Side-chain swaps in a nanobody against a PD(D/E)XK endonuclease domain-containing protein

Target, from Acidobacteriota: MNELAMKIKHAKRRGEWAELRFMAAAAEQGLAVTKPWGEVEHYDFVVEHRAHFVRVQVKSTGFKDRGGYSCSVRGSQGAYVGDPFDFVVVYVVPEDVWFIIPEEIVRGRRSVALYPHLKKSKYRRYLGAWELLRASV

Starting nanobody, numbered sequentially rather than by an antibody scheme: QVQLVESGGGLVQAEGSLRLSCLVSGDVFRIYNMGWYRQAPGKQREFVARINSDGSTSYADSVRGRFTISKDNSKKTLYLQMGSLQPEDTAVYYCRLLADALYWGQGTQVTVSS

Co-folded model of the target and the binder:
């Protein structure tokens, strides 16, 4: 009982912290951020830029293993059904950097491995790619 | 190969000033921002200042008003002008470049004596 309750409370605080970090970072990028009321959605925020709207789920990771950072990208119930969000954004805490990843890129995966220091890695093009949240020209 | 080389650190008395430089060598494209971080003994590395590709800047609250970040694109150099230095500013200062990858410099020591 005590360990489960502490894990749930601690995990909720970590999620809320990462969401606050995202709001600050998005504001620096000139993006408007709206949080859905009631917290029943599969996404944490709606991000708006020049009438372009995207749904974003926020994740963070701090565990480095074999040069990379692993981050879970599925929900507690497994794979999402339907169109749950447009992007997952992952904060790599020790490096103070975000990966901006389209949902279709992580669809069906349980986790991703992120390598901020490598020019040639699976998710390299999503490193710091805030432009993906902006309206296309 | 991309390298970041910091310089300009050293020993300075409280209320003094220093200017740090970070030379970017190698070809880099898709630059998002550059910045300075610092790590005091026994502490985690912390954000100090950032300058984005559009020229906008951000500062940690602890340095706002005392430090100024700037860049010279023709010299491929990032600067940190540090004024009103205090002993708590003592740290290794690291240059950071977020571009086609994340790059860190080797660090330069800044020591502020009381």
């Amino acid at each position: 009982m005590n360990e489960l309750a502490m894990k749930i409370k601690h995990a909720k605080r970590r999620g809320e912290w990462a969401e606050l970090r995202f709001m600050a970072a998005a504001a620096e990028q000139g993006l408007a951020v709206t949080k859905p009321w009631g917290e029943v959605e599969h996404y944490d925020f709606v991000v708006e830029h020049r009438a372009h709207f995207v749904r974003v789920q926020v994740k963070s990771t701090g565990f480095k293993d074999r040069g990379g950072y692993s981050c879970s990208v599925r929900g507690s119930q497994g794979a999402y059904v339907g169109d749950p969000f447009d992007f997952v954004v992952v904060y790599v805490v020790p490096e103070d950097v975000w990966f901006i990843i389209p949902e279709e890129i992580v669809r069906g995966r349980r986790s991703v491995a992120l390598y901020p220091h490598l020019k040639k890695s699976k998710y390299r093009r999503y490193l710091g790619a805030w432009e993906l949240l902006r309206a296309s020209v | 190969q991309v390298q970041l080389v910091e310089s300009g650190g050293g020993l300075v008395q409280a209320e003094g000033s220093l200017r740090l430089s970070c030379l970017v060598s190698g070809d880099v494209f898709r630059i998002y921002n550059m910045g300075w971080y610092r790590q005091a003994p026994g502490k985690q590395r912390e954000f100090v200042a950032r300058i984005n590709s559009d020229g906008s800047t951000s500062y940690a609250d602890s340095v706002r008003g005392r430090f100024t970040i700037s860049k010279d694109n023709s010299k491929k150099t990032l600067y940190l002008q540090m004024g009103s230095l205090q002993p708590e500013d003592t740290a290794v200062y690291y240059c950071r470049l977020l571009a086609d990858a994340l790059y860190w410099g080797q660090g330069t020591q800044v020591t502020v004596s009381s």

All structures and binding effects here are model predictions, and experiments might show otherwise.

The first trial pairs A99P with Y103R in the nanobody's CDR3. Ala99 only grazes target Leu127, while Tyr103 rests against target Lys119. The modelled interface deteriorates sharply, and no reliable pose emerges. Proline may constrain the loop, or arginine may be repelled by Lys119, but their effects cannot be separated.

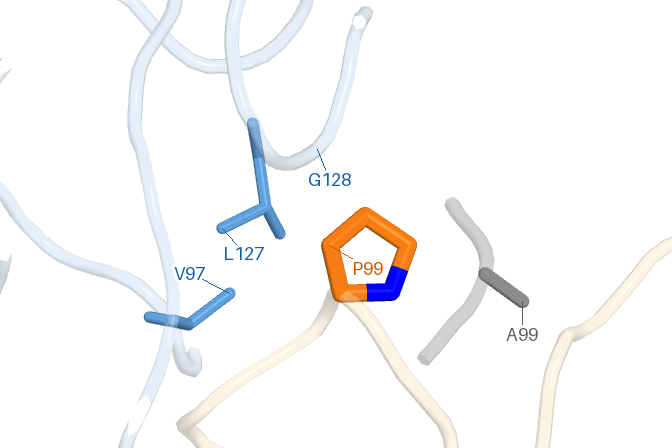
A99P overlaid on the parent's pose near target Val97, Leu127 and Gly128, with the old side chain gray, the new one orange and target residues blue. Dashes in these pictures mark polar contacts in a single prediction; the text goes by what most predictions agree on, which may be fewer bonds.

Trial 2 makes R30I and Y32Q in CDR1. Arg30 forms a salt bridge with target Glu131 and a hydrogen bond to the Arg125 backbone, but lies near the like-charged Arg124. Tyr32 covers target Gly128, Ala129 and Glu131, hydrogen-bonding to the last. The pair is computed to be favorable and becomes the parent. Ile30 makes no lasting contact, Gln32 bonds to the target's Leu127 backbone while lying against Gly128, and binder Ala101 now meets target His117. Relief of charge repulsion or the new backbone bond could outweigh the lost Glu131 contacts, though neither swap is tested alone.

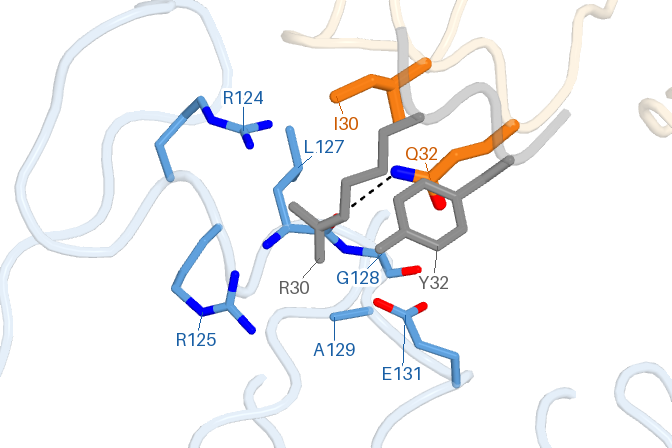
R30I and Y32Q beside target Arg124, Arg125, Leu127, Gly128 and Glu131.

Trial 3 is D100N, at a CDR3 aspartate that lies against target Lys119. The modelled interface deteriorates badly. Asn100 instead makes a backbone hydrogen bond to target Arg124, and binder Ala101 loses its hold on His117. Since the amide is nearly the same size as the acid, the missing negative charge is the likely cause.

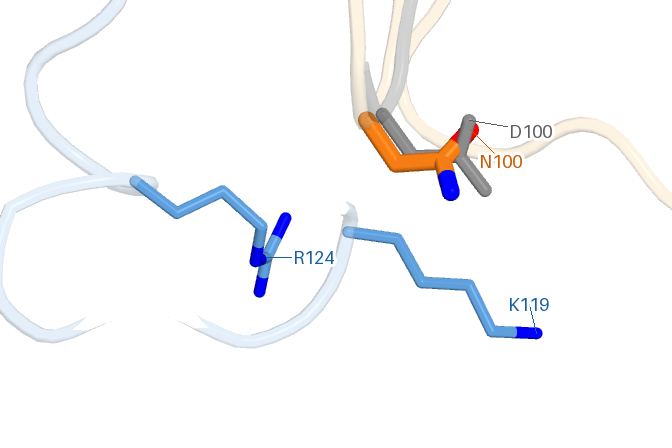
D100N with target Lys119 and Arg124.

Trial 4 combines I30F and L98F. Ile30 has no stable partner, whereas Leu98 in CDR3 nestles against target Val97 and Leu127. The combination is computed to be strongly unfavorable, leaving the binding mode uncertain. A rigid ring may fit that nonpolar patch less well than leucine, although Phe30 could also be responsible.

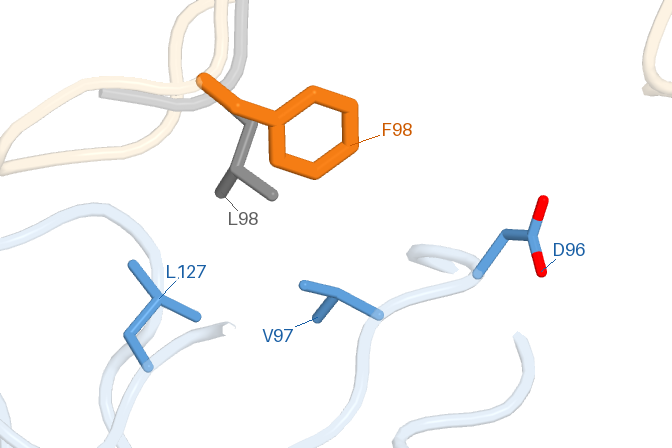
L98F overlaid on the parent's pose near target Asp96, Val97 and Leu127.

In trial 5, D100W replaces the aspartate beside target Lys119 with a bulky indole. The modelled interface deteriorates greatly, and the nanobody has no dependable placement. Together with D100N, this suggests that the basic surroundings call for an acid.

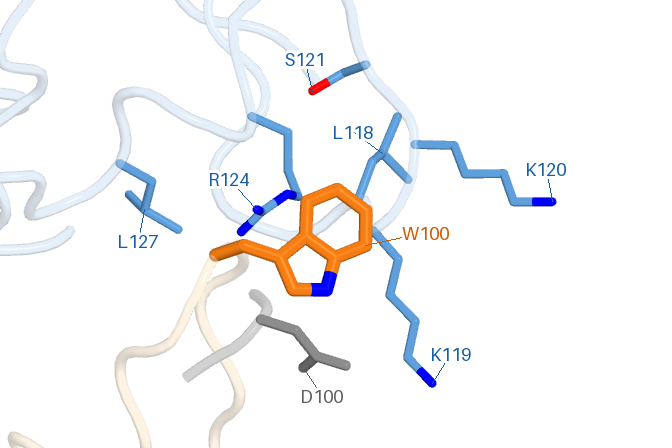
D100W overlaid on the parent's pose near target Leu118, Lys119 and Arg124.

Trial 6 tests A101I in CDR3, where the alanine touches target His117 and Lys119. The modelled interface improves, and this variant takes over as the parent. Ile101 keeps those contacts and extends to target Leu118 and Arg124. Binder Asp100 stops packing against Lys119, although the two form a salt bridge in this design. The branched hydrocarbon probably fills space that alanine leaves open, since even lysine and arginine offer nonpolar stems to lean on.

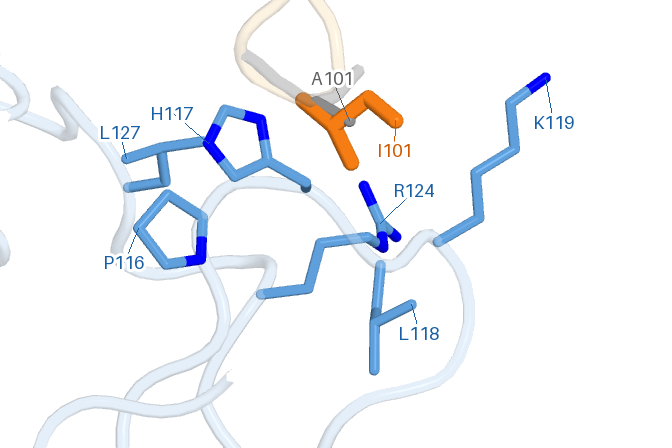
A101I among target His117, Leu118, Lys119 and Arg124.

Trial 7 brings together L98G and I101W. Leu98 sits on target Val97 and Leu127, and Ile101 spans His117, Leu118, Lys119 and Arg124. These swaps are computed to be highly unfavorable, with no trustworthy pose. Glycine removes a packing side chain and loosens the loop, while tryptophan may crowd its site; either could explain the result.

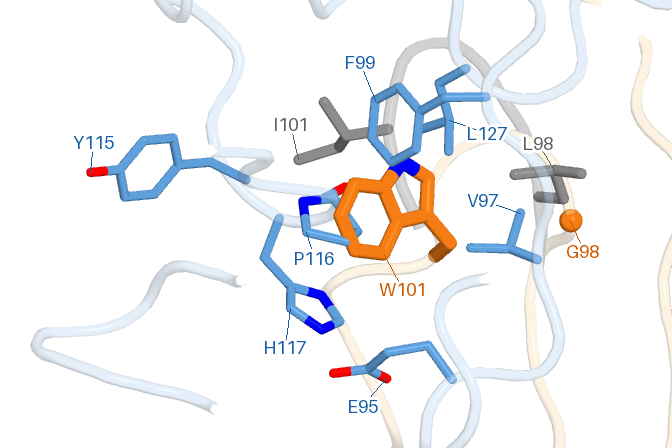
L98G and I101W overlaid on the parent's pose near target Val97, Pro116, His117 and Leu127.

Trial 8 is R96L, at the base of CDR3, where the binder's arginine hydrogen-bonds to the backbone of target Glu95 and Asp96. The modelled interface deteriorates severely, and no convincing complex forms. Leucine's side chain cannot donate hydrogen bonds, and it offers no positive charge to this acidic stretch.

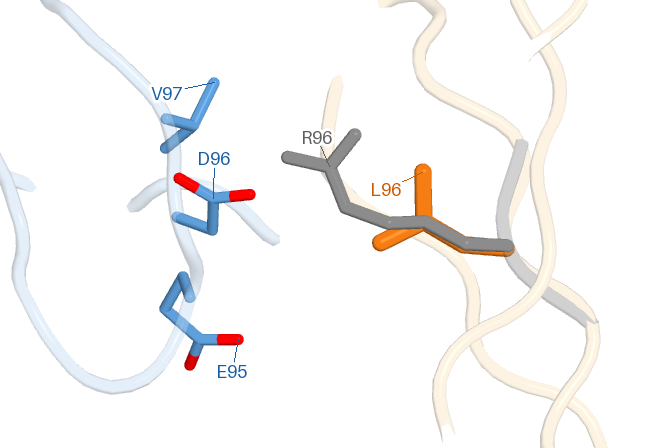
R96L overlaid on the parent's pose near target Glu95, Asp96 and Val97.

In trial 9, R50G removes the CDR2 side chain that forms a salt bridge with target Glu28. The swap is computed to be unfavorable, though less drastically than R96L. Gly50 has no persistent target contact. The ion pair appears to contribute, yet the nanobody can still dock without it.

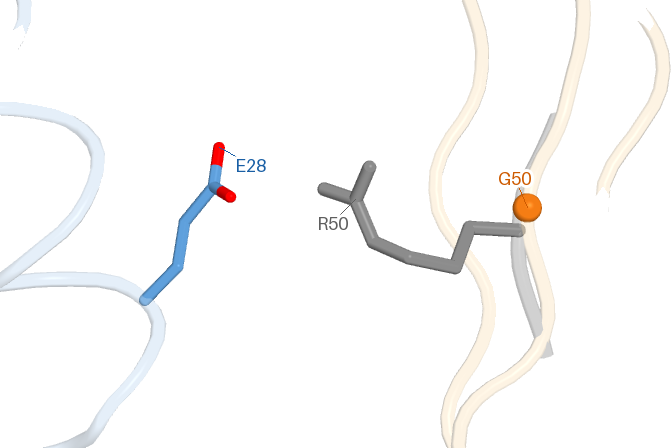
R50G opposite target Glu28.

Trial 10, R96V, returns to the arginine that bonds to the target's backbone at Glu95 and Asp96. By a wide margin, the modelled interface deteriorates, and the pose is unresolved. Valine and leucine differ in shape but fare alike, which points to the loss of arginine's long, charged hydrogen-bond donor.

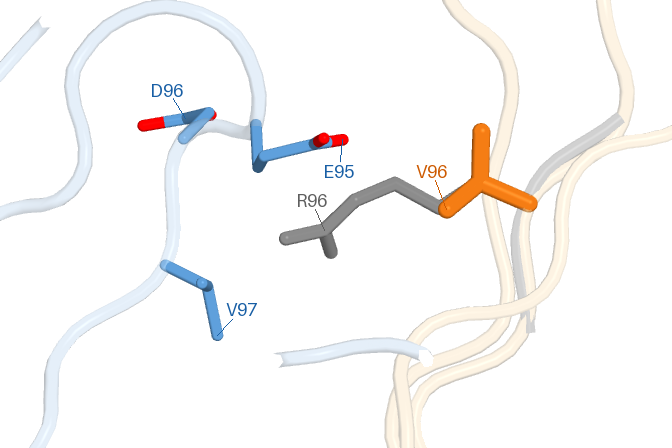
R96V overlaid on the parent's pose near target Glu95, Asp96 and Val97.

Trial 11 makes L102R in CDR3. Leu102 lies among target Glu95, Val97, Pro116 and His117, and its main chain hydrogen-bonds to the Pro116 backbone and to His117. The change is computed to be very unfavorable and yields no credible pose. Despite the nearby Glu95, the site seems to need compact nonpolar packing, which may also keep those main-chain bonds aligned.

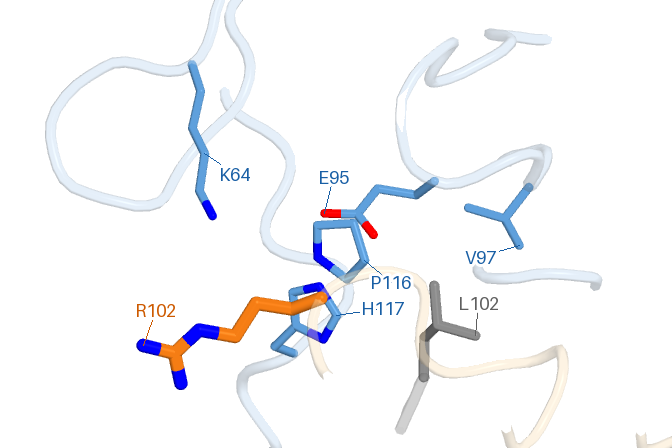
L102R overlaid on the parent's pose near target Glu95, Val97, Pro116 and His117.

Trial 12 tries I101Q, at the isoleucine contacting target His117, Leu118, Lys119 and Arg124. The modelled interface deteriorates markedly. Gln101 bonds to the His117 backbone and still touches Lys119, but no longer reaches Leu118 or Arg124. Binder Asp100 also loses its salt bridge to Lys119, and binder Arg45 its bond to the target's Pro94 backbone. The new hydrogen bond apparently cannot make up for the lost packing and these wider shifts.

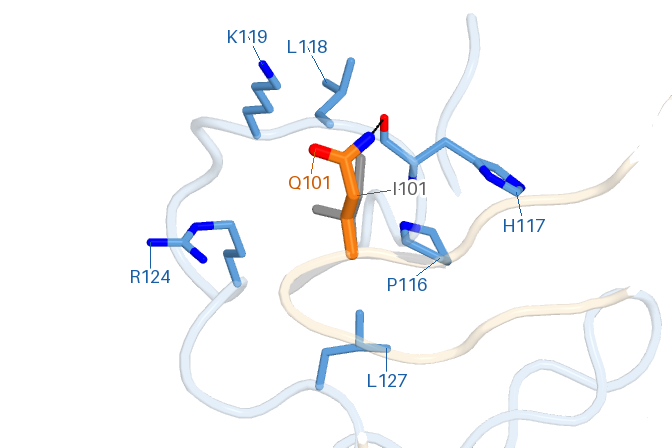
I101Q among target His117, Leu118, Lys119 and Arg124.

Trial 13 is S58H, at a CDR2 serine that hydrogen-bonds to target Glu28. The modelled interface is essentially unchanged, and the parent keeps its serine. His58 leans on Glu28 instead, so either the two contacts are of similar value or this position contributes little.

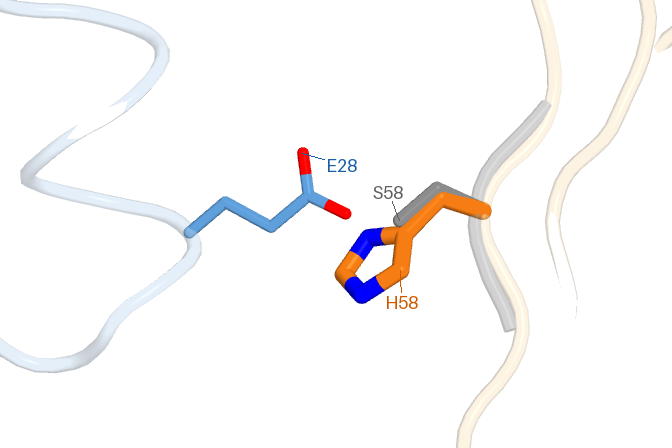
S58H beside target Glu28.

Trial 14 couples L98F with L102D. Leu98 contacts target Val97 and Leu127, while Leu102 fits between Glu95, Val97, Pro116 and His117. The pair is computed to be deeply unfavorable, and the model cannot place the nanobody with confidence. Asp102 would bring a negative charge to a partly nonpolar site next to Glu95. Phe98 is again suspect, but has not been tested by itself.

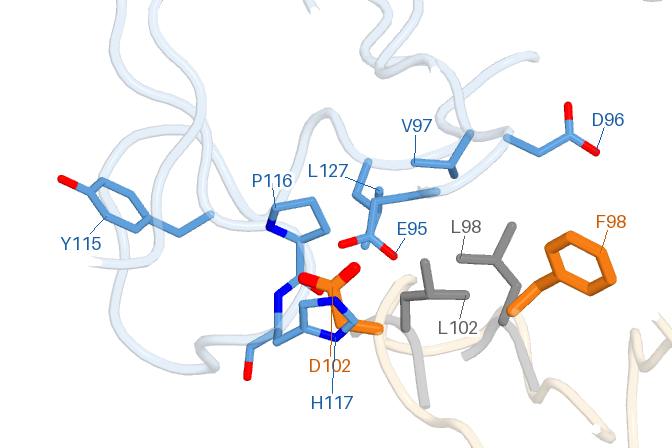
L98F and L102D overlaid on the parent's pose near target Glu95, Val97, Pro116 and Leu127.

Trial 15 joins R96E and I101H. Binder Arg96 bonds to the backbone of target Glu95 and Asp96, and Ile101 rests on His117, Leu118, Lys119 and Arg124. The modelled interface deteriorates steeply, with no settled pose. An acid facing acids is a plausible cause, consistent with the other swaps of Arg96, but histidine's share is unknown.

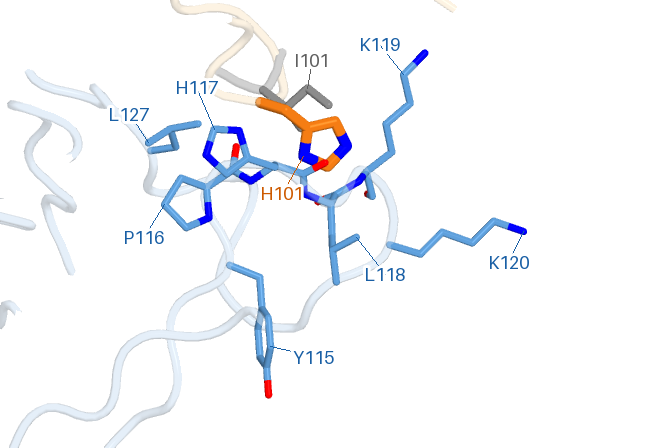
I101H overlaid on the parent's pose near target His117, Leu118 and Lys119.

Trial 16 makes Q32N and Y103F. Gln32 bonds to the target's Leu127 backbone and touches Gly128, while Tyr103 now only brushes Lys119. Though chemically conservative, the swaps are computed to be strongly unfavorable, and the pose is uncertain. Asparagine may be too short to reach the backbone. The contacts reveal no role for the tyrosine hydroxyl, but its loss cannot be ruled out as the cause.

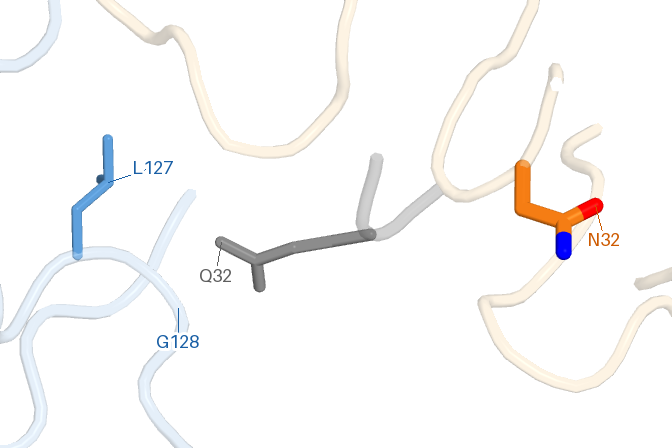
Q32N overlaid on the parent's pose near target Leu127 and Gly128.

The best design overall comes from trial 6 and carries R30I, Y32Q and A101I. Its modelled interface improves on the start and is predicted with confidence.

Final nanobody: QVQLVESGGGLVQAEGSLRLSCLVSGDVFIIQNMGWYRQAPGKQREFVARINSDGSTSYADSVRGRFTISKDNSKKTLYLQMGSLQPEDTAVYYCRLLADILYWGQGTQVTVSS

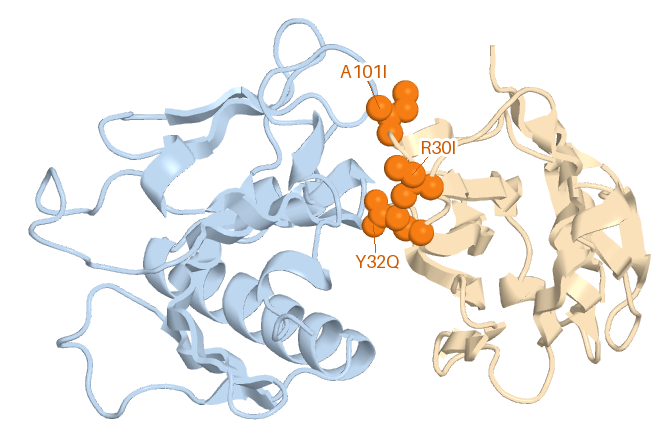
The whole final complex, with the target pale blue, the binder pale orange and side chains that differ from the start as orange spheres.

Against this target, the predictions favor a CDR3 that combines aliphatic packing with well-placed charges. They support Ile101 along target His117, Leu118, Lys119 and Arg124, Leu102 between Val97 and Pro116, and, on evidence from paired swaps only, Leu98 on Val97 and Leu127. They also favor binder Arg96 at the backbone of target Glu95 and Asp96, Asp100 facing Lys119, and Arg50 facing Glu28. In CDR1, Ile30 and Gln32 are favored as a pair, with only the glutamine in steady contact, while position 58 accepts serine or histidine. Framework Tyr37 meets target Asp96, and Arg45 and Trp104 meet Glu95, but none of these is tested by a swap.

The models argue against removing the charge at binder positions 50, 96 or 100, putting a charge at 102, or trading the packing at 101 for a polar amide. Aromatic rings at 98 or 101 and swaps at 99 or 103 also warrant caution, though they appear only in combinations.